# Mutating a nanobody against a CobW C-terminal domain-containing protein

The starting design was a 113-residue nanobody (VHH) that sat with its CDR2 along an exposed strand of the target, a CobW C-terminal domain-containing protein from Bacillales.

Target sequence: MSHTHLFDFEKASQSAGWIKELNEEHTPETEQYGIASFVYRRKRPFHPERLMNWLENWPVEVVRAKGFVWLAPWNDWGILLSQAGTSISIQAAGRWMASYPEEDIQQLLQEEETWGEKWDDTYGDRLTELVLIGIDMNADDIERSLDECLLTDEEMKEDWTRFPNPFPSLLPSS

Starting nanobody: QVQLQESGGGLVQPGGSLRLSCAASGTDISNNTMGWYRQAPGKERELVASIIGEPILLYAESVEGRFTISRDNVKNTLYLQMNSLKPEDTAMYYCRDDYTDSWGQGTQVTVSS

Folding the sequences together gives this model.
């Protein structure tokens, strides 16, 4: 299902275009080489230390990835993750609408019917959505490994700002 | 003894470009987390860009698409290529080696019409 943030995602990046292009170029030879894509989507934040370890041990079968990430200590910000070639780029992409004052959120929900349709009662617009493209990928194995990076039910109850965080702060201090 | 020495700052017009260098001695930066920070007058120091481990590049939202961090392991030097500079990029820019918790003295970037 398409979410409201796909518009922001497409506006902020060209990933949808090149992913669509790769999918449309599927030929018998391409299919024989095992080229495939899938979308990883979860409404739960990542633990910063476990995500960093996953990024440092990037699955070799994943040759491109792009999307946005919900990272627990940076709960107010959507994080754009982009991988191609030998590097992984991470940057703050903007604030989740759910991070704004409640009165602003209620005004948006009343004025924009499409936001109400895609708004989660608990998480608002916060989510992780990554498009991954690979060669001979096992999507279930990759999803399982990413799921291990998500906060557990117990961690969801903790103060997320106190988790050990190997990422330098991207966020404006003032 | 670890030393980081920044260079390449200066006065530039909006839309211009600068390339900052951070020459390191006393440490091999090739696998260290390295970063560029900046501090404008009256503001707190903020991260601009970082190389985390070998493949991971991290950028502040305010500089995305305009700045590129890179490292030359042969020269033991960190770089920040700054394009499409704006007046709000005016700041003192600092190089940091997270592993050694070392800072350079800074290089001034001034973007003014």
């Amino acid at each position: 299902m398409s979410h409201t943030h796909l518009f922001d995602f497409e506006k902020a990046s060209q990933s949808a275009g090149w992913i669509k292009e790769l999918n449309e170029e599927h030929t018998p030879e391409t299919e024989q080489y095992g080229i495939a894509s899938f979308v990883y989507r979860r409404k739960r934040p990542f633990h910063p230390e476990r995500l960093m370890n996953w990024l440092e041990n990037w699955p070799v079968e994943v040759v491109r990835a792009k999307g946005f990430v919900w990272l627990a200590p940076w709960n107010d910000w959507g994080i754009l993750l982009s991988q191609a070639g030998t590097s992984i780029s991470i940057q703050a992409a903007g604030r989740w609408m759910a991070s704004y004052p409640e009165e602003d959120i209620q005004q948006l929900l009343q004025e924009e019917e499409t936001w109400g349709e895609k708004w989660d009662d608990t998480y608002g617009d916060r989510l992780t959505e990554l498009v991954l493209i690979g060669i001979d990928m096992n999507a279930d194995d990759i999803e399982r490994s990413l799921d291990e990076c998500l906060l557990t039910d117990e961690e969801m109850k903790e103060d997320w700002t106190r988790f050990p965080n190997p990422f330098p702060s991207l966020l404006p201090s003032s | 003894q670890v030393q980081l020495q920044e260079s390449g700052g200066g006065l530039v017009q909006p839309g211009g470009s600068l390339r900052l260098s951070c020459a390191a001695s006393g440490t091999d930066i090739s696998n260290n987390t390295m970063g560029w920070y900046r501090q404008a007058p009256g503001k707190e120091r903020e991260l601009v860009a970082s190389i985390i481990g070998e493949p991971i590049l991290l950028y502040a939202e305010s500089v995305e698409g305009r700045f590129t961090i890179s490292r030359d392991n042969v020269k033991n030097t960190l770089y920040l290529q700054m394009n499409s500079l704006k007046p709000e990029d005016t700041a003192m820019y600092y190089c940091r080696d997270d592993y050694t918790d070392s800072w350079g003295q800074g290089t001034q970037v001034t973007v003014s019409s």

All structures and outcomes here were computed, so every statement about binding is a prediction and none is a measurement. Numbering runs sequentially along each chain, without an antibody scheme.

Binder Pro55, Leu57 and Tyr59 formed backbone hydrogen bonds with the target strand at Ile88 and Ile90. Beside this pairing, binder Ile52 and Ile56 reached a target helix, while Leu47 and Leu58 lay against the target's C-terminal loop. Framework glutamates added contacts around the edge.

## I56F/L57Y

Two aliphatic CDR2 residues became aromatic. Ile56 had touched target Leu55, Glu56 and Ile88, while Leu57 had rested on target Ser87 and paired with the strand. The predicted effect was strongly negative, and no reliable pose emerged. The rings may have crowded the paired backbones, though neither mutation could be blamed individually.

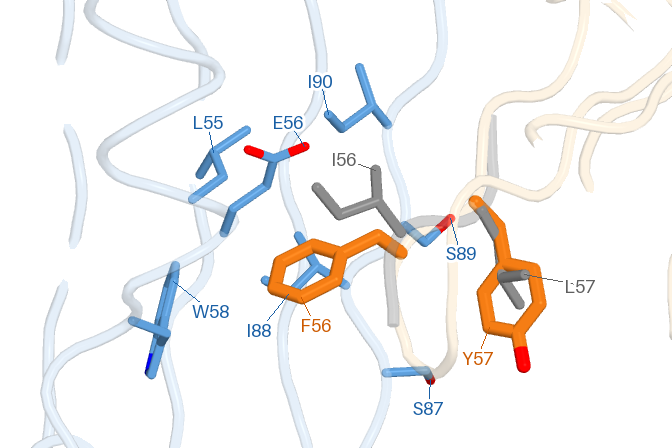
I56F/L57Y laid onto the earlier pose near target Leu55, Glu56 and Ser87 to Ile90, with old side chains gray, new ones orange and target residues blue. These views use one predicted model apiece and draw its polar contacts as dashes; the discussion ignores those that don't recur across predictions.

## I52M

Binder Ile52, which lay against target Met52 and Pro168, became methionine. This mutant badly underperformed the baseline in silico and could not be placed with confidence. Since methionine is also hydrophobic, the site probably depended on isoleucine's compact, branched shape.

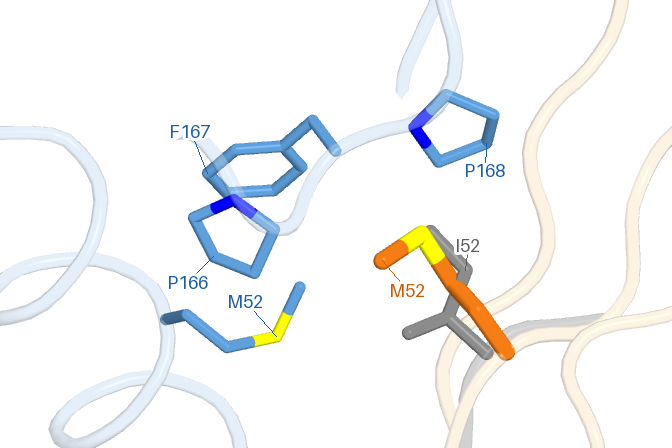
I52M beside target Met52, Phe167 and Pro168.

## S30R/N32R

Arginines replaced CDR1 Ser30 and Asn32, neither of which had a persistent target contact. The pair was predicted to stabilize the complex and became the baseline.

Neither arginine engaged the target steadily, but binder Leu58 gained contacts with target Ile90 and Pro168 and lost Phe167. Long-range attraction to this acidic target was a plausible contributor, although the contacts did not establish a cause.

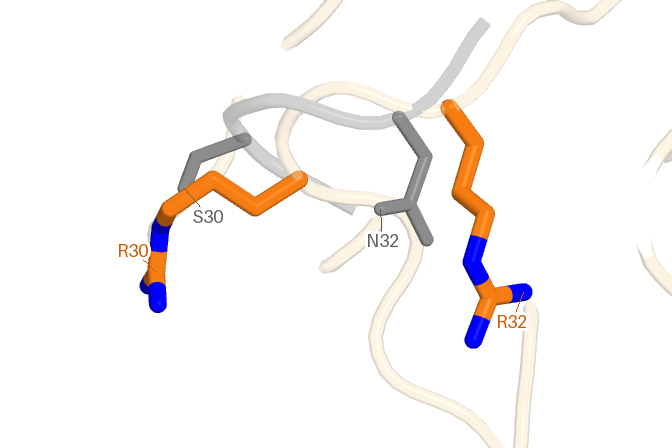
S30R/N32R, with no target residue near enough to draw.

## P55T/L58H

Binder Pro55 had touched target Thr86 and Ser87 and bonded to the Ile88 backbone. Binder Leu58 had nestled among target Trp74, Ile90, Pro168 and Leu170. Changing them to threonine and histidine was computed to be highly unfavorable, leaving no convincing pose. A polar imidazole among nonpolar neighbors was a likely problem, but threonine's share was unknown.

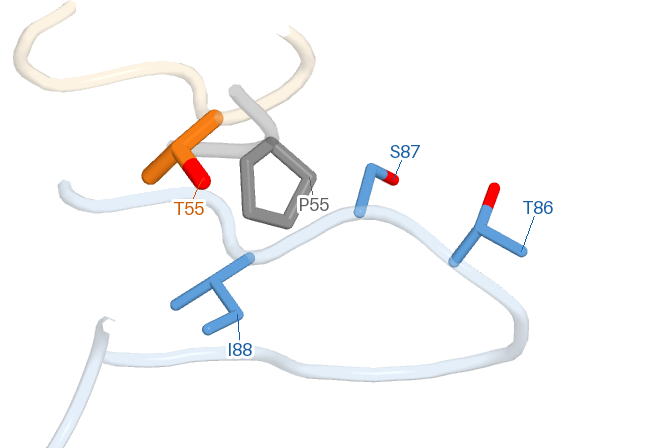
P55T laid onto the earlier pose beside target Thr86, Ser87 and Ile88.

## I52Y

Tyrosine took the place of binder Ile52 between target Met52 and Pro168. The mutation was predicted to destabilize the complex severely, and the nanobody's placement became uncertain. Together with I52M, this suggested a snug space that suited neither a longer chain nor a ring.

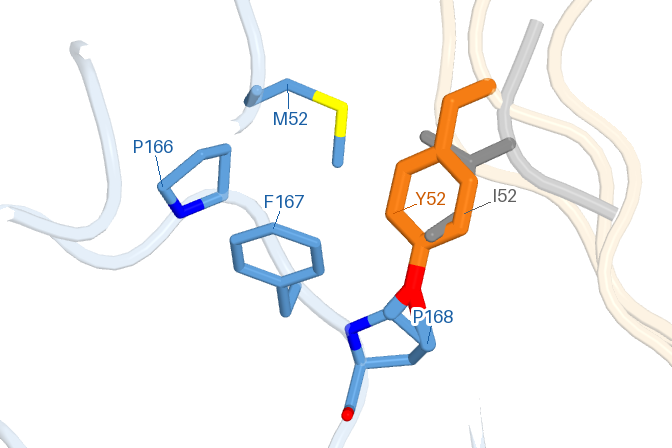
I52Y near target Met52 and Pro166 to Pro168.

## S50D

Ser50 in CDR2, which only grazed target Pro168, became aspartate. The predicted effect was negative and large, with no dependable pose. A carboxylate needs water or polar partners, and the space beside a proline ring probably offered too little of either.

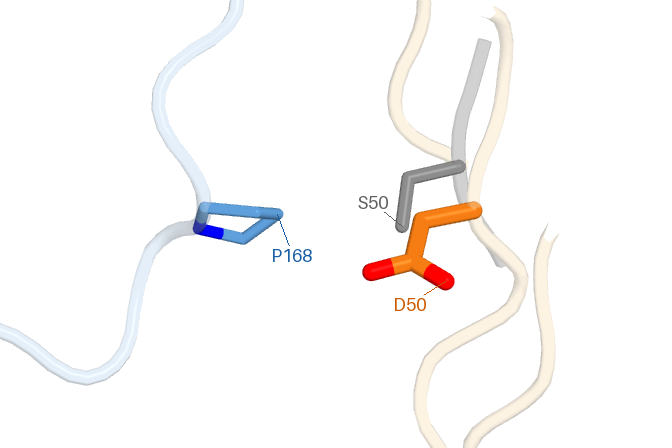
S50D next to target Pro168.

## Y99D

This mutation put aspartate at CDR3 Tyr99, which had no lasting contact with the target. The mutant outperformed the baseline in silico, so Y99D was carried forward with S30R/N32R.

Asp99 made no steady contact either, while binder Glu61 picked up one with target His5. Any benefit appeared indirect, and the contacts did not explain how it arose.

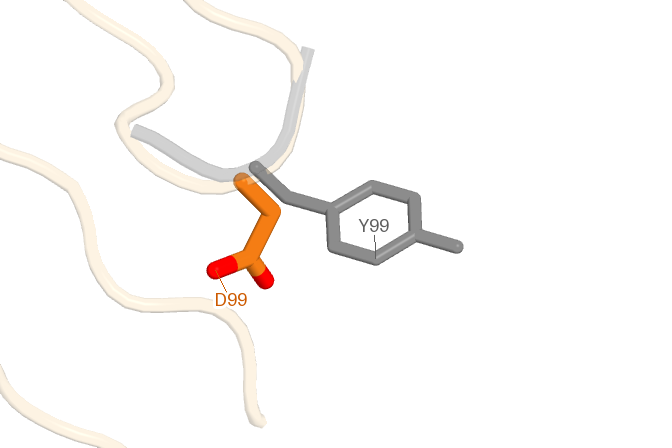
Y99D, with no target residue within drawing range.

## P55W/I56V

Binder Pro55, resting on target Ser87 and paired with Ile88, grew to tryptophan. Binder Ile56, touching target Leu55, Ile88 and Ile90, shrank to valine. The combination was computed to be unfavorable and was dropped.

Trp55 kept the backbone bond but lost the Ser87 contact. Val56 touched target Met52, Leu55 and Ile90 but no longer Ile88, and binder Ile52 gained target Phe167. Looser packing along the strand may have outweighed those additions, with either mutation potentially responsible.

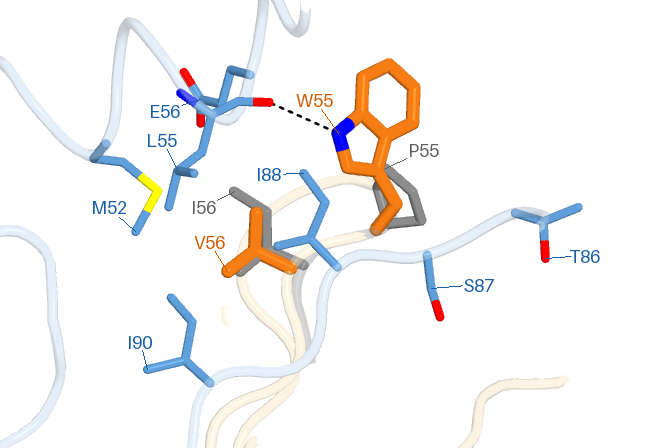
P55W/I56V among target Met52, Leu55, Ser87, Ile88 and Ile90.

## L58S

Serine replaced binder Leu58 in the pocket formed by target Trp74, Ile90, Pro168 and Leu170. In silico, the mutant underperformed by a wide margin. No trustworthy pose remained, presumably because a small polar side chain left the hydrophobic pocket unfilled.

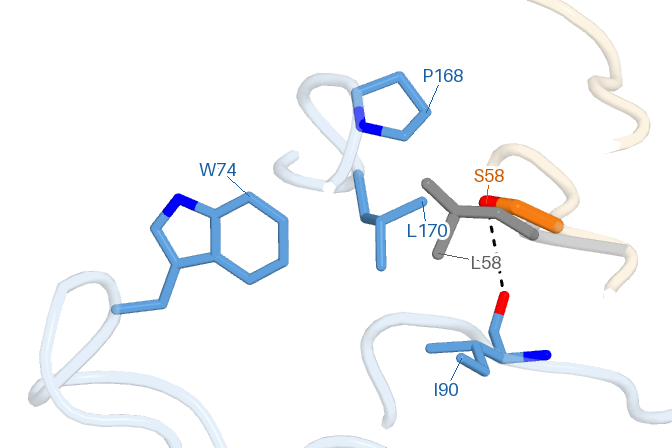
L58S amid target Trp74, Ile90, Pro168 and Leu170.

## L58W

The same leucine, with the same pocket contacts, was changed to tryptophan. This was predicted to destabilize the complex greatly, and the binding geometry was unresolved. Read alongside L58S, the result implied that the pocket needed nonpolar filling but had limited room.

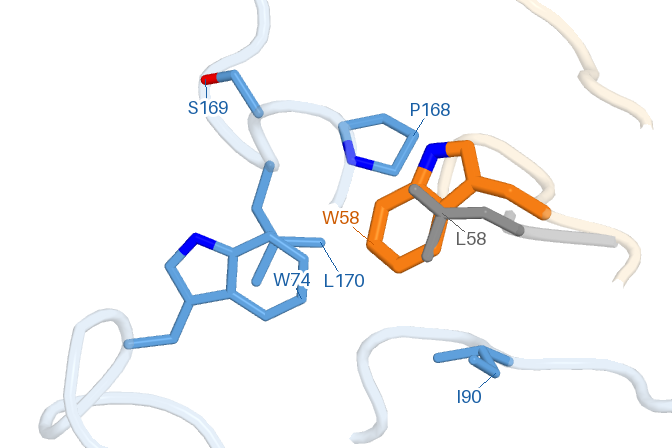
L58W with target Trp74, Ile90 and Pro168 to Leu170.

## R32N

Binder Arg32, which had no steady partner on the target, reverted to asparagine while Arg30 and Asp99 stayed. The predicted effect was negative, so arginine was retained.

Asn32 likewise made no persistent contact. The reversion showed that Arg32 contributed to the prediction in this background, perhaps through charge, but left the value of Arg30 untested.

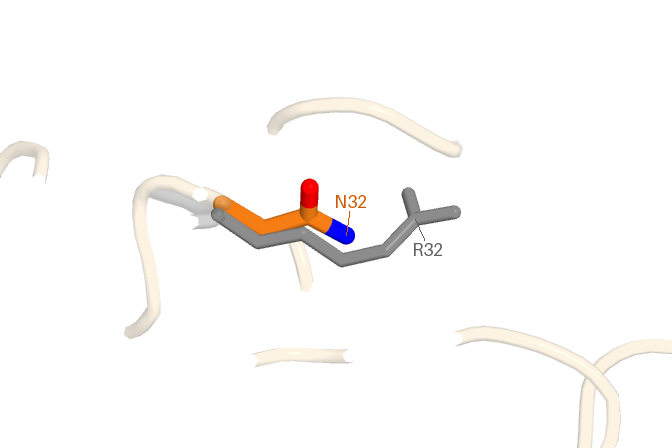
R32N, with no target residue close enough to appear.

## S50A

Alanine removed the hydroxyl from binder Ser50, which had just brushed target Pro168. The mutant underperformed the baseline in silico.

Binder Ala50 and Thr33 both settled against Pro168. However, binder Ala60 lost its backbone hydrogen bond to target Gln91, and binder Glu61 lost contact with target Trp77. Closer packing in one place may have shifted the nanobody at the expense of another.

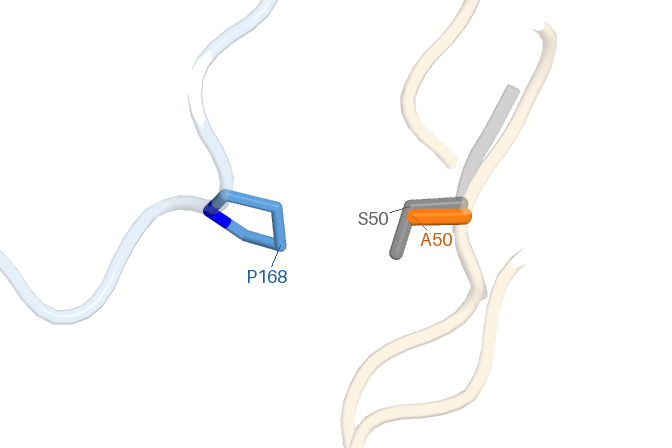
S50A alongside target Pro168.

## P55N

Asparagine replaced binder Pro55, which had leaned on target Ser87 and bonded to the Ile88 backbone. The mutation was computed to be favorable and joined the baseline.

Asn55 preserved both interactions, added packing against target Thr86 and hydrogen-bonded to that residue's backbone. Unlike proline, asparagine can donate hydrogen bonds, which probably helped secure this end of the strand pairing.

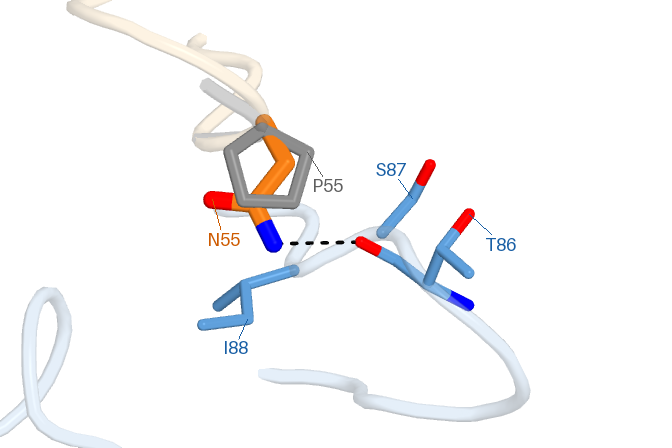
P55N beside target Thr86, Ser87 and Ile88.

## I56W/L58H

Binder Ile56, against target Leu55 and Ile88, became tryptophan, while Leu58, in the pocket by target Trp74, became histidine. A large destabilization was predicted, and no credible pose was found. Excess bulk at one site and polarity at the other were both plausible causes, and this mutant did not separate them.

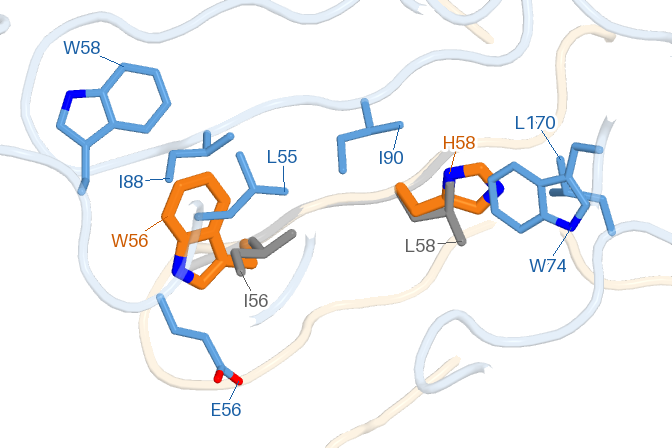
I56W/L58H laid onto the earlier pose near target Leu55, Trp74, Ile88, Ile90 and Leu170.

## S50R/Y59W

Binder Ser50 had lightly contacted target Pro168, and binder Tyr59 had paired with the backbone of target Ile90 and Ala92. Substituting arginine and tryptophan had a strongly negative predicted effect, with no well-defined complex. Arginine was suspect because other replacements for Ser50 had also fared poorly, but tryptophan could have disturbed the pairing too.

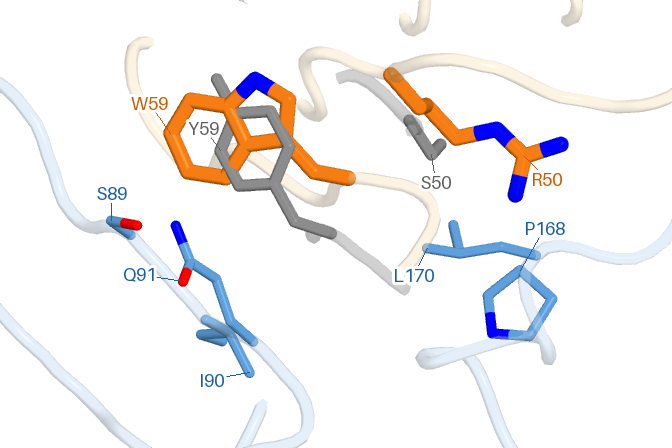
S50R/Y59W near target Ser89 to Gln91, Pro168 and Leu170.

## I56P/L57Y

Proline replaced binder Ile56, which had touched target Leu55 and Ile88. Tyrosine replaced binder Leu57, which had contacted target Ser87 and paired with Ile88 and Ile90. The mutant was computed to be very unfavorable and lacked a reliable pose. Proline may have distorted the strand, although L57Y, present in both this mutant and I56F/L57Y, was never tested alone.

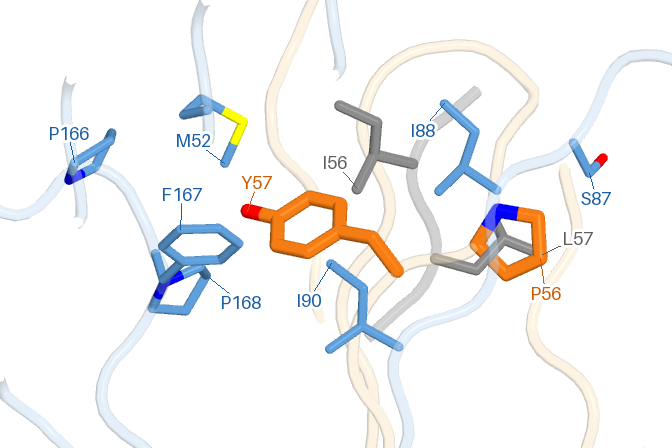
I56P/L57Y laid onto the earlier pose near target Met52, Ser87, Ile88 and Ile90.

## The resulting design and what this target wants

The best design was S30R/N32R/P55N/Y99D, which far outperformed the starting nanobody in silico and had a confidently predicted interface.

Final sequence: QVQLQESGGGLVQPGGSLRLSCAASGTDIRNRTMGWYRQAPGKERELVASIIGENILLYAESVEGRFTISRDNVKNTLYLQMNSLKPEDTAMYYCRDDDTDSWGQGTQVTVSS

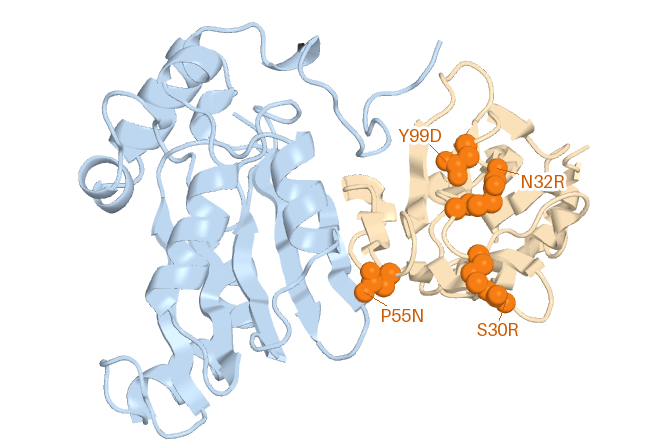
The whole final complex, with the target pale blue, the binder pale orange and the S30R/N32R/P55N/Y99D side chains as orange spheres.

The predictions favored an interface carried by CDR2, with binder positions 55, 57 and 59 pairing backbone to backbone with target Ile88, Ile90 and Ala92. Asparagine at 55 extended the hydrogen bonding to target Thr86. Medium-sized aliphatic side chains suited the surrounding surface: Ile52 against target Met52 and Pro168, Ile56 against target Leu55 and Ile88, and Leu58 among target Trp74, Ile90, Pro168 and Leu170. Framework Glu44, Leu47, Ala60 and Glu61 supported this core.

The predictions also preferred serine at binder position 50 and, away from direct contact, arginine at 32 and aspartate at 99. They argued against reshaping Ile52, shrinking or enlarging Leu58, and placing charge at 50. Keeping Ile56, Leu57 and Tyr59 looked prudent as well, though that evidence came only from double mutants.